Mutating a nanobody against a Bacteroidota ubiquitin-like domain-containing protein

The target is a ubiquitin-like domain-containing protein from Bacteroidota, possibly a single domain of it.

Target sequence: MADYNETSVINVIIRLMPGGDELDVELPLYSTGKEIIEELLNSDLVPRNDPQGNPYTYKLVSKDSGMEIVPEKSLHSLGVKAGNTLLMMPELVAGA

Starting nanobody, numbered sequentially along the chain: QVQLVESGGGLVQAGGSLRLSCAASGITVSDYNNGWYRQAPGKERELVAGILLSGEIKYYADSVKGRFTISRDNAKNTVYLQMNSLKPEDTAVYYCAAREAGEGGKTYWGQGTQVTVSS

Co-folded model of the target and the binder:
């Protein structure tokens, strides 16, 4: 099924918070939020730990819809479109 | 001993194309985040393109978006940069990099290949 593999990618902008740097990213349309976050962490594109050594937890939020890209769902199932901006955001760890 | 060797650079007219290769030895490229960087005289080295461990997620500098494509051939242990619609502003020494994934991971660099785009 070579043809749908050629149409299975999507280009989005990922804004790295809190710094605001933006990356133009090509990724599989059916990538899940979990897969995307793990790949970005493994690339060292965002800090793994805060200045005190505590690990960050990240989430992706669509700037265009305001909704979280939930870890278990794909960009396709959540209606993300090419050119949309996804915010890669650190979130507070409870009990820190 | 880890070695990254870039090739494919040269002189090309504006609007032309080049394909850069980065042949690796001493590492397996698919175990690394791979990237291309460039440095023009008097400027800082800047990111051009990256490809993550899976080979499925790629990212590009805004200045090359839509013109350059990064790819990887794991069987040949080689990373490529296809450069289309070249502009004089793309003139630089191009370096490939392999970054070990994880905290504190090491980055290996090639020696660079010159790309010169004439108008």
């Amino acid at each position: 099924m070579a043809d749908y593999n050629e149409t299975s990618v999507i280009n989005v902008i990922i804004r790295l918070m809190p710094g605001g740097d933006e990356l133009d990213v090509e990724l599989p349309l059916y990538s899940t939020g979990k897969e995307i976050i793990e790949e970005l962490l493994n690339s060292d594109l965002v800090p793994r730990n805060d200045p005190q050594g505590n690990p960050y937890t990240y989430k992706l939020v669509s700037k265009d819809s305001g909704m979280e890209i939930v870890p278990e769902k794909s960009l396709h199932s959540l209606g993300v479109k090419a050119g949309n901006t996804l915010l890669m955001m650190p979130e507070l760890v409870a009990g820190a | 001993q880890v070695q990254l060797v870039e090739s494919g650079g040269g002189l090309v007219q504006a609007g032309g194309s080049l394909r850069l290769s980065c042949a690796a030895s001493g590492i397996t490229v698919s175990d690394y985040n791979n990237g291309w960087y460039r440095q023009a005289p008097g400027k800082e080295r800047e990111l051009v393109a990256g490809i993550l461990l899976s080979g499925e997620i790629k990212y590009y500098a805004d200045s090359v978006k839509g013109r350059f494509t990064i790819s990887r051939d794991n069987a040949k242990n080689t990373v490529y940069l296809q450069m289309n619609s070249l502009k004089p502003e793309d003139t630089a020494v191009y370096y490939c990099a392999a970054r070990e994934a994880g905290e504190g991971g090491k980055t290996y660099w090639g020696q660079g290949t010159q790309v010169t785009v004439s108008s």

All structures here were computed, and every effect on binding is a judgment drawn from how a structure prediction model rated the interface, not a measurement.

Variant 1. The first mutation was Ile57Asn in the nanobody's CDR2, where the isoleucine packed against Leu27 and Glu39 of the target. Predicted affinity decreased sharply relative to the starting sequence, which remained the working design. The model could not place the variant with confidence, so there were no new contacts to inspect. Asparagine is similar in size to isoleucine but polar, and probably made a poor partner for a leucine side chain.

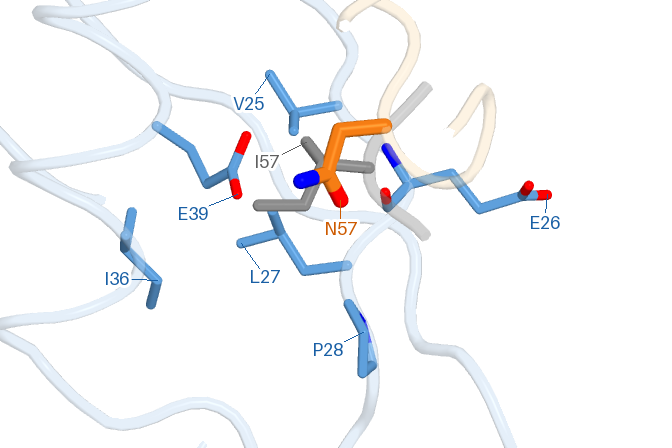
Ile57Asn near target Val25, Leu27, Ile36 and Glu39, with the old side chain in gray, the new one in orange and target residues in blue. Only one of the repeated predictions is pictured each time, with dashes for its possible hydrogen bonds; the description keeps to bonds found in a majority of the models.

Variant 2. Ile57Asp put a negative charge at the same spot against target Leu27 and Glu39. This was predicted to destabilize the complex severely, and it was dropped. Again no reliable binding mode emerged. Aspartate would give up the hydrophobic packing and also sit near the carboxylate of Glu39, a plausible second penalty.

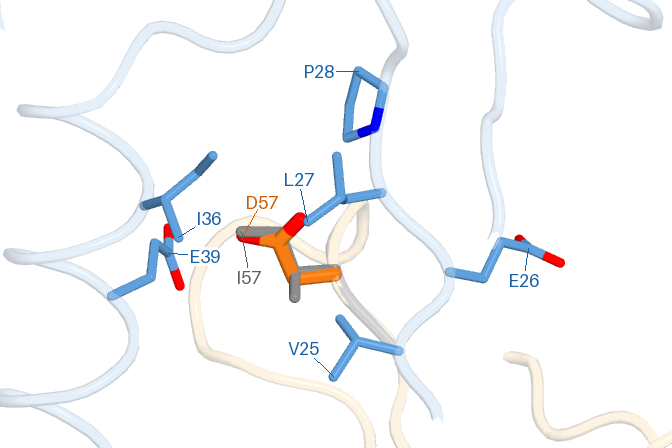
Ile57Asp, laid onto the earlier design's pose, with target Val25, Leu27, Ile36 and Glu39.

Variant 3. Ser54Asp + Ile57Tyr changed two CDR2 residues that both touched target Glu39, the serine through a hydrogen bond and the isoleucine through packing shared with Leu27. The pair was expected to reduce affinity greatly and was not kept. The docking was too uncertain to interpret. Asp54 may have repelled Glu39, and tyrosine may have been too bulky, but the blame could not be divided between them.

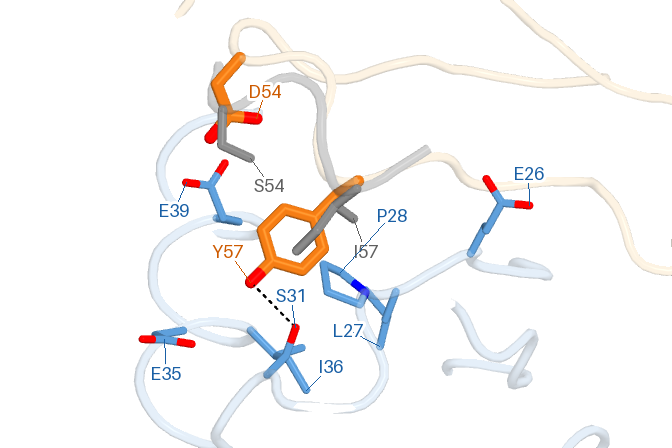
Ser54Asp + Ile57Tyr, with target Leu27, Glu35, Ile36 and Glu39.

Variant 4. Next came Glu56Arg + Gly102Gln. In CDR2, Glu56 only grazed target Glu26 and Pro28, and in CDR3, Gly102 was just within reach of target Asp44 and Arg48. Predicted affinity increased, and this became the working design. Arg56 formed salt bridges with the target's Glu35 and Glu39, hydrogen bonded to its Ser31 and packed on its Pro28. Gln102 merely brushed Arg48, while the nanobody's Ala101 gained packing on target Asn42. Reversing a charge beside an acidic patch was the likelier source of the gain, though this variant alone could not separate the two mutations.

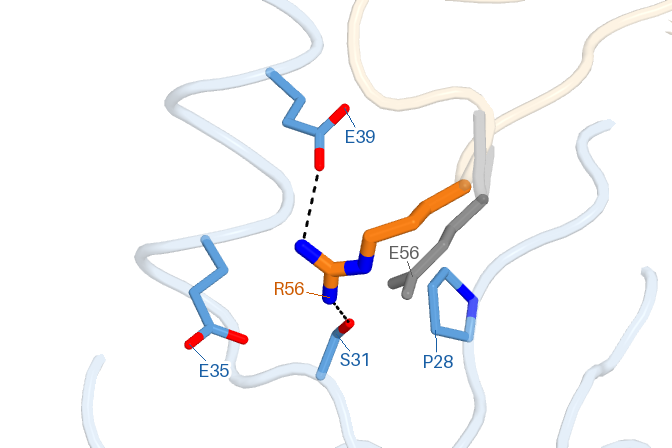
Glu56Arg, with target Pro28, Ser31, Glu35 and Glu39.

Variant 5. Leu52Pro replaced a CDR2 leucine that lay against the target helix at Glu39, Leu40 and Ser43. The change was predicted to stabilize the complex and was carried forward. Yet Pro52 made only marginal contact with Glu39 and Ser43. Arg56 lost its contacts with target Pro28 and Ser31, Ala101 left Asn42, and the nanobody's Asp62 came close to the like-charged target Glu22. These contacts do not explain the gain. Proline restricts the backbone and may have favored a useful CDR2 shape, but that is conjecture.

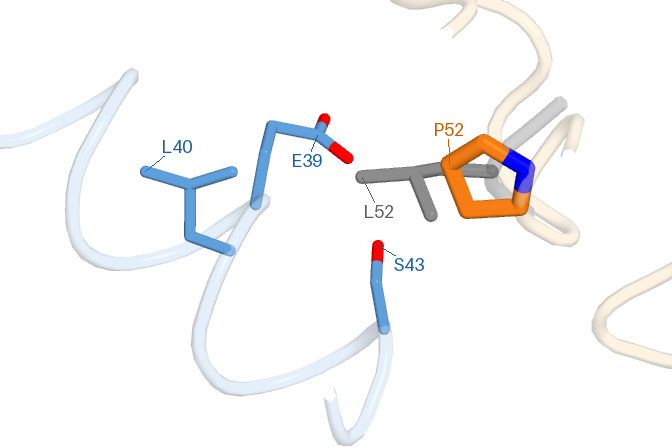
Leu52Pro, with target Glu39, Leu40 and Ser43.

Variant 6. Ser54Gln lengthened the small CDR2 side chain that hydrogen bonded to target Glu39. Predicted affinity decreased, so Ser54 stayed. Gln54 packed against Glu39 without making that bond. The loss came even though Pro52 gained packing on Glu39 and both Arg56 and Ile57 gained backbone hydrogen bonds to it. A short hydroxyl seems to suit this position, and a longer list of contacts did not mean a better predicted interface.

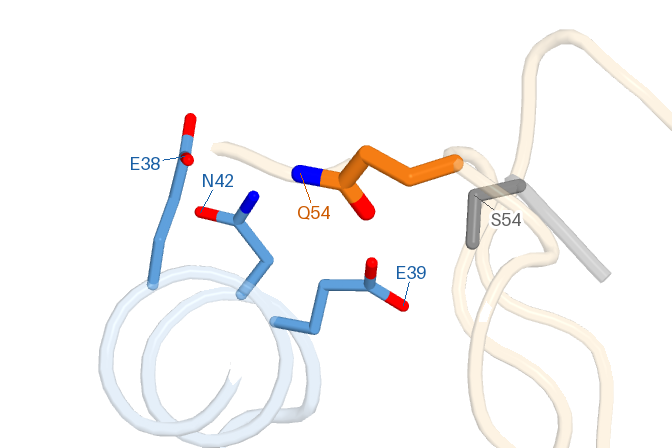
Ser54Gln, with target Glu38, Glu39 and Asn42.

Variant 7. In CDR3, Arg99Pro replaced an arginine that formed a salt bridge with Asp44, in the target loop just past the helix. This was expected to reduce affinity, and the working design was unchanged. Pro99 had no consistent contact with the target. Loss of the charge pair is the simplest explanation, although proline could also have disturbed the base of CDR3.

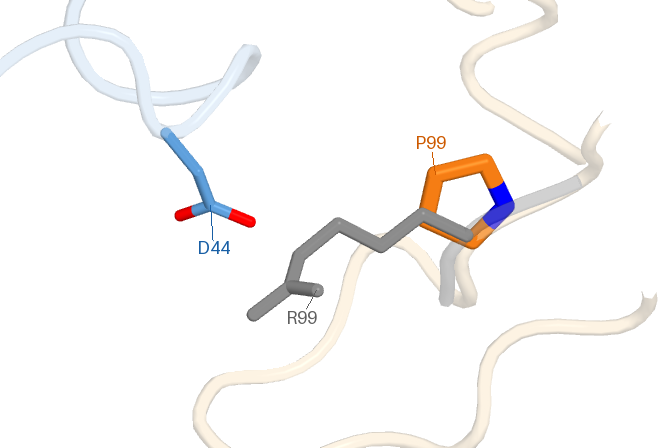
Arg99Pro, with target Asp44.

Variant 8. Arg56Asn put a short, neutral amide in place of the arginine, which by then packed on target Glu39 and formed a salt bridge with it. The mutation was predicted to destabilize the complex and was set aside. Asn56 rested on target Pro28 and no longer engaged Glu39. Polarity alone was apparently not enough without arginine's reach and positive charge.

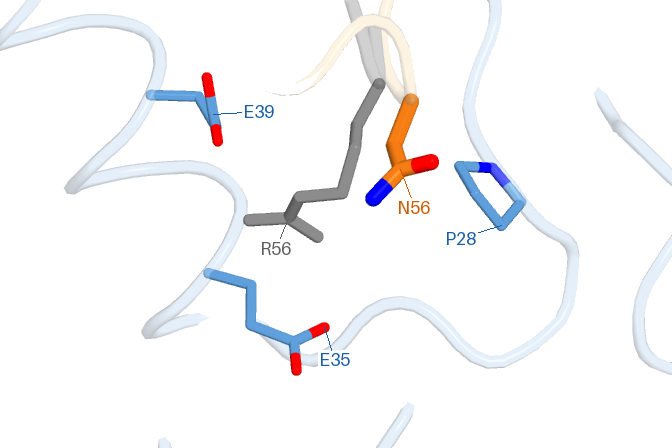
Arg56Asn, with target Pro28, Glu35 and Glu39.

Variant 9. Leu53Ala trimmed a CDR2 side chain that had no persistent contact with the target. Predicted affinity increased, and the mutation joined Pro52, Arg56 and Gln102 in the working design. Ala53 did not engage the target either, so the contacts offer no explanation. Any benefit was presumably indirect, perhaps through the shape of the loop between Pro52 and Ser54.

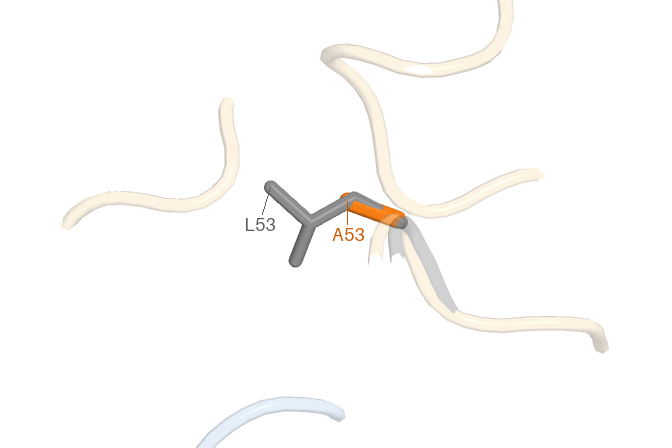
Leu53Ala, with no target residue close enough to be drawn.

Variant 10. Ile57Phe placed an aromatic ring where the nanobody's isoleucine now packed on target Val25, Leu27 and Glu39. It was expected to reduce affinity, and isoleucine was retained. Phe57 kept all those partners and also reached Leu40. The penalty was milder than those of asparagine and aspartate on the starting design, which suggests that hydrophobicity matters here, but that a compact, branched side chain fits better than a broad ring.

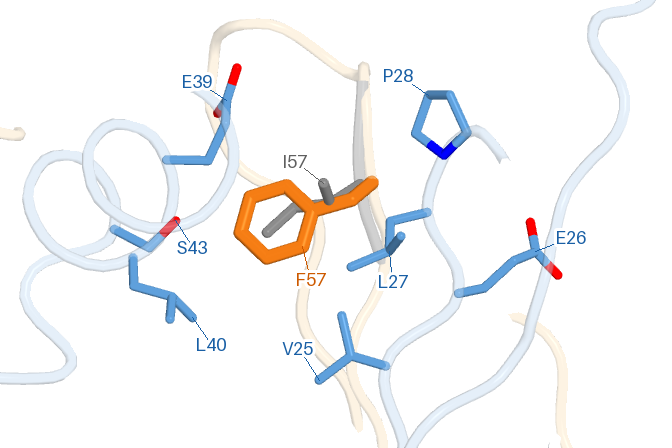
Ile57Phe, with target Val25, Leu27, Glu39 and Leu40.

Variant 11. Pro52Glu + Arg99Tyr altered both CDR2 and CDR3. Pro52 lightly touched target Glu39 and Ser43, while Arg99 packed on target Asp44 and paired with its charge. Predicted affinity fell steeply, and neither mutation was adopted. The model found no convincing arrangement for the complex. Glu52 would bring an acid near Glu39 and Tyr99 could not form the salt bridge, so either or both could have been responsible.

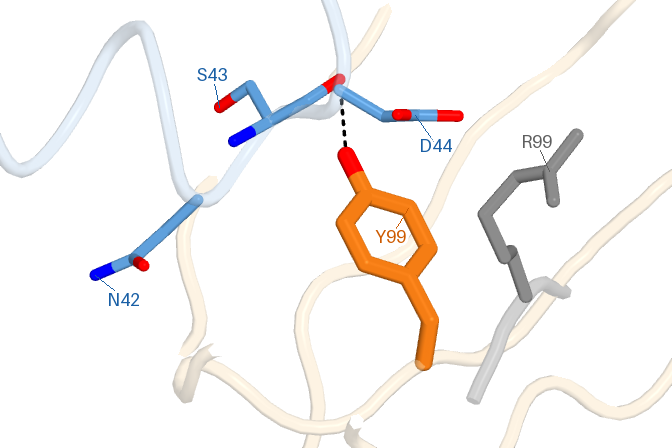
Arg99Tyr, with target Asn42, Ser43 and Asp44.

Variant 12. Pro52Val + Tyr59Val introduced two valines into CDR2, replacing the proline at the fringe of target Glu39 and Ser43 and a tyrosine that packed on target Ser43 and Leu45. Predicted affinity was essentially unchanged, so the working design stood. Val52 skimmed Glu39, Ser43 and Leu45, and Val59 packed on Leu23, Val25 and Leu45. Elsewhere, the nanobody's Asn33, Leu47 and Ile57 gained packing on target Ser43, Leu45 and Ile36, respectively, while Arg56 lost its packing on Glu39 and Ile57 its packing on Val25. The interface seemed to trade one set of nonpolar contacts for another, though opposing effects of the two mutations could also have cancelled.

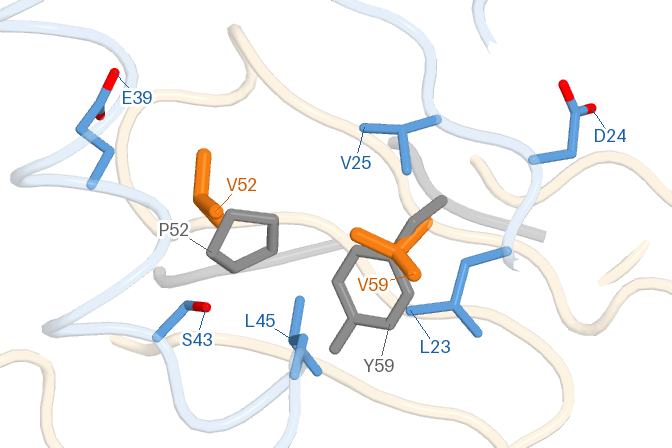
Pro52Val + Tyr59Val, with target Leu23, Val25, Glu39, Ser43 and Leu45.

Variant 13. Arg56Glu restored the starting residue in place of the arginine that packed and charge-paired with target Glu39. The reversion was predicted to destabilize the complex and was discarded. Glu56 still packed on Glu39, but a salt bridge was no longer possible. Because Gln102 stayed in place, this isolated position 56 and supported the idea that arginine had contributed to the gain in variant 4.

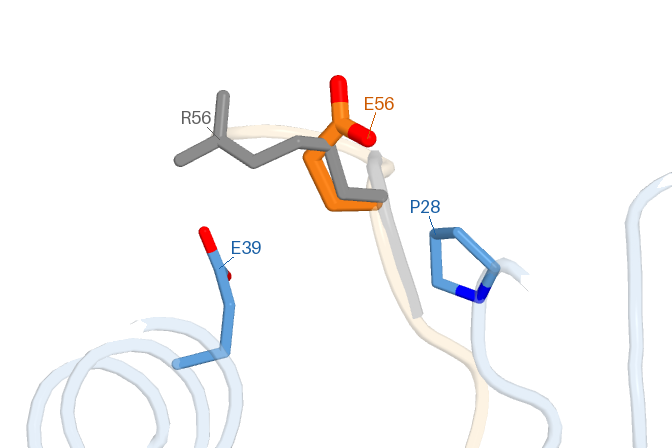
Arg56Glu, with target Pro28 and Glu39.

Variant 14. Ile57Asn was tried again, this time on the updated working design, where Ile57 lay against target Val25, Leu27 and Glu39. A large drop in affinity was predicted, and Ile57 stayed. As in variant 1, the nanobody could not be positioned reliably. The gains made elsewhere apparently could not compensate for a polar residue on this hydrophobic patch.

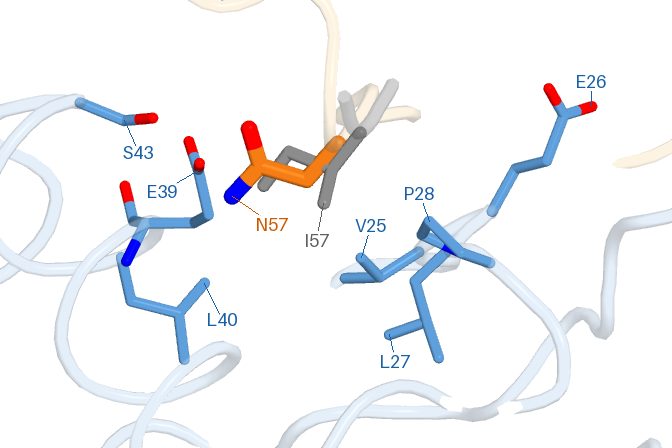
Ile57Asn, laid onto the earlier design's pose, with target Val25, Leu27, Glu39 and Leu40.

Variant 15. Arg99Lys exchanged one basic residue for another at the CDR3 position that packed on target Asp44 and formed a salt bridge with it. The swap was expected to leave affinity about the same, and the working design kept arginine. Lys99 reproduced both the packing and the salt bridge. Taken with the proline result, this suggests that a long, positively charged side chain matters more than the guanidinium group itself.

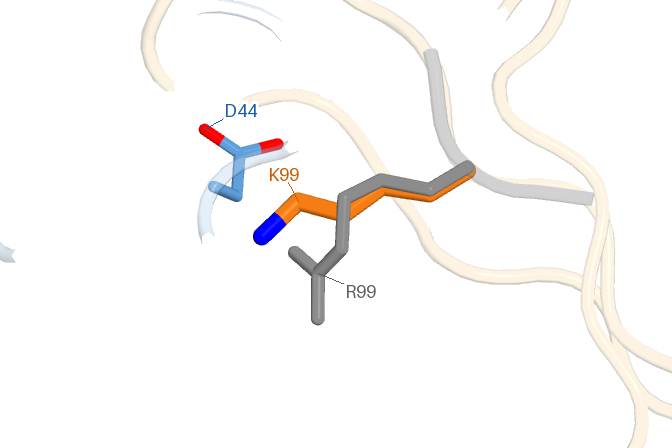
Arg99Lys, with target Asp44.

Variant 16. Arg56Asp put a short acid in place of the CDR2 arginine that lay on target Glu39 and bridged to its charge. This was predicted to destabilize the complex strongly and was not kept. Asp56 sat close to the like-charged Glu39, and neighboring Ile57 lost its packing on target Val25. Repulsion probably added to the loss of the salt bridge. Glutamate may have cost less because its longer side chain could still pack while holding its charge away.

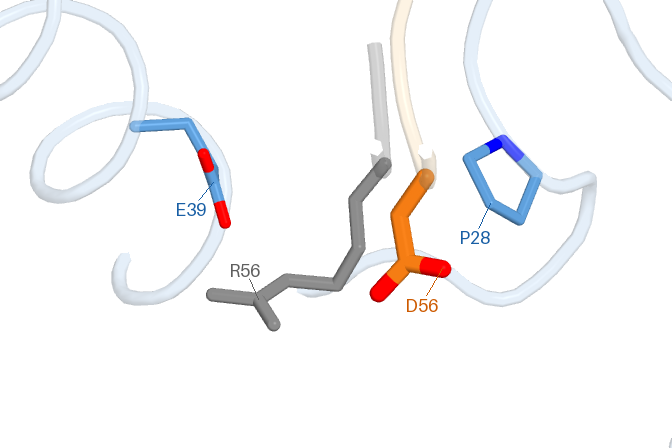
Arg56Asp, with target Pro28 and Glu39.

The best design overall was variant 9, carrying Leu52Pro + Leu53Ala + Glu56Arg + Gly102Gln. Its interface was modelled with confidence, and it was expected to have much higher affinity than the starting nanobody.

Final sequence: QVQLVESGGGLVQAGGSLRLSCAASGITVSDYNNGWYRQAPGKERELVAGIPASGRIKYYADSVKGRFTISRDNAKNTVYLQMNSLKPEDTAVYYCAAREAQEGGKTYWGQGTQVTVSS

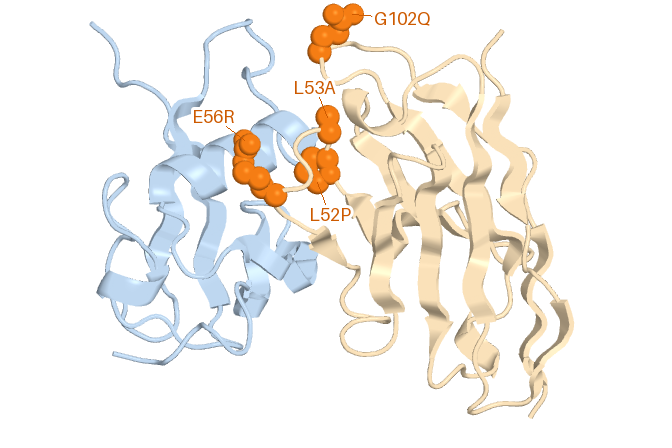
The whole final complex, with the target in pale blue, the nanobody in pale orange and the side chains that differ from the start as orange spheres.

For this target, the predictions favored an interface carried mainly by CDR2, with a hydrophobic anchor and partners for the target's acids. Nanobody position 57 did best as isoleucine against target Val25, Leu27 and Glu39. That glutamate was best served by a serine hydrogen bond from position 54 and an arginine salt bridge from position 56. In CDR3, position 99 called for arginine or lysine opposite target Asp44. Proline at 52 and alanine at 53 were favored for unclear reasons, valines at 52 and 59 were tolerated together, and Gln102 was never tested alone.

The final model also paired the backbones of nanobody Lys58 and Tyr60 with the target strand at Glu26 and Asp24. Nanobody Lys65 packed on Asp24, and Asn33 and Glu103 hydrogen bonded to the target's Asn42 backbone and Asn49, respectively. None of those nanobody residues was mutated, so their importance is inferred from the structure alone. The predictions argued against polar or bulky residues at 57, glutamine at 54, losing the positive charge at 56 or 99, and placing an acid, especially aspartate, beside target Glu39.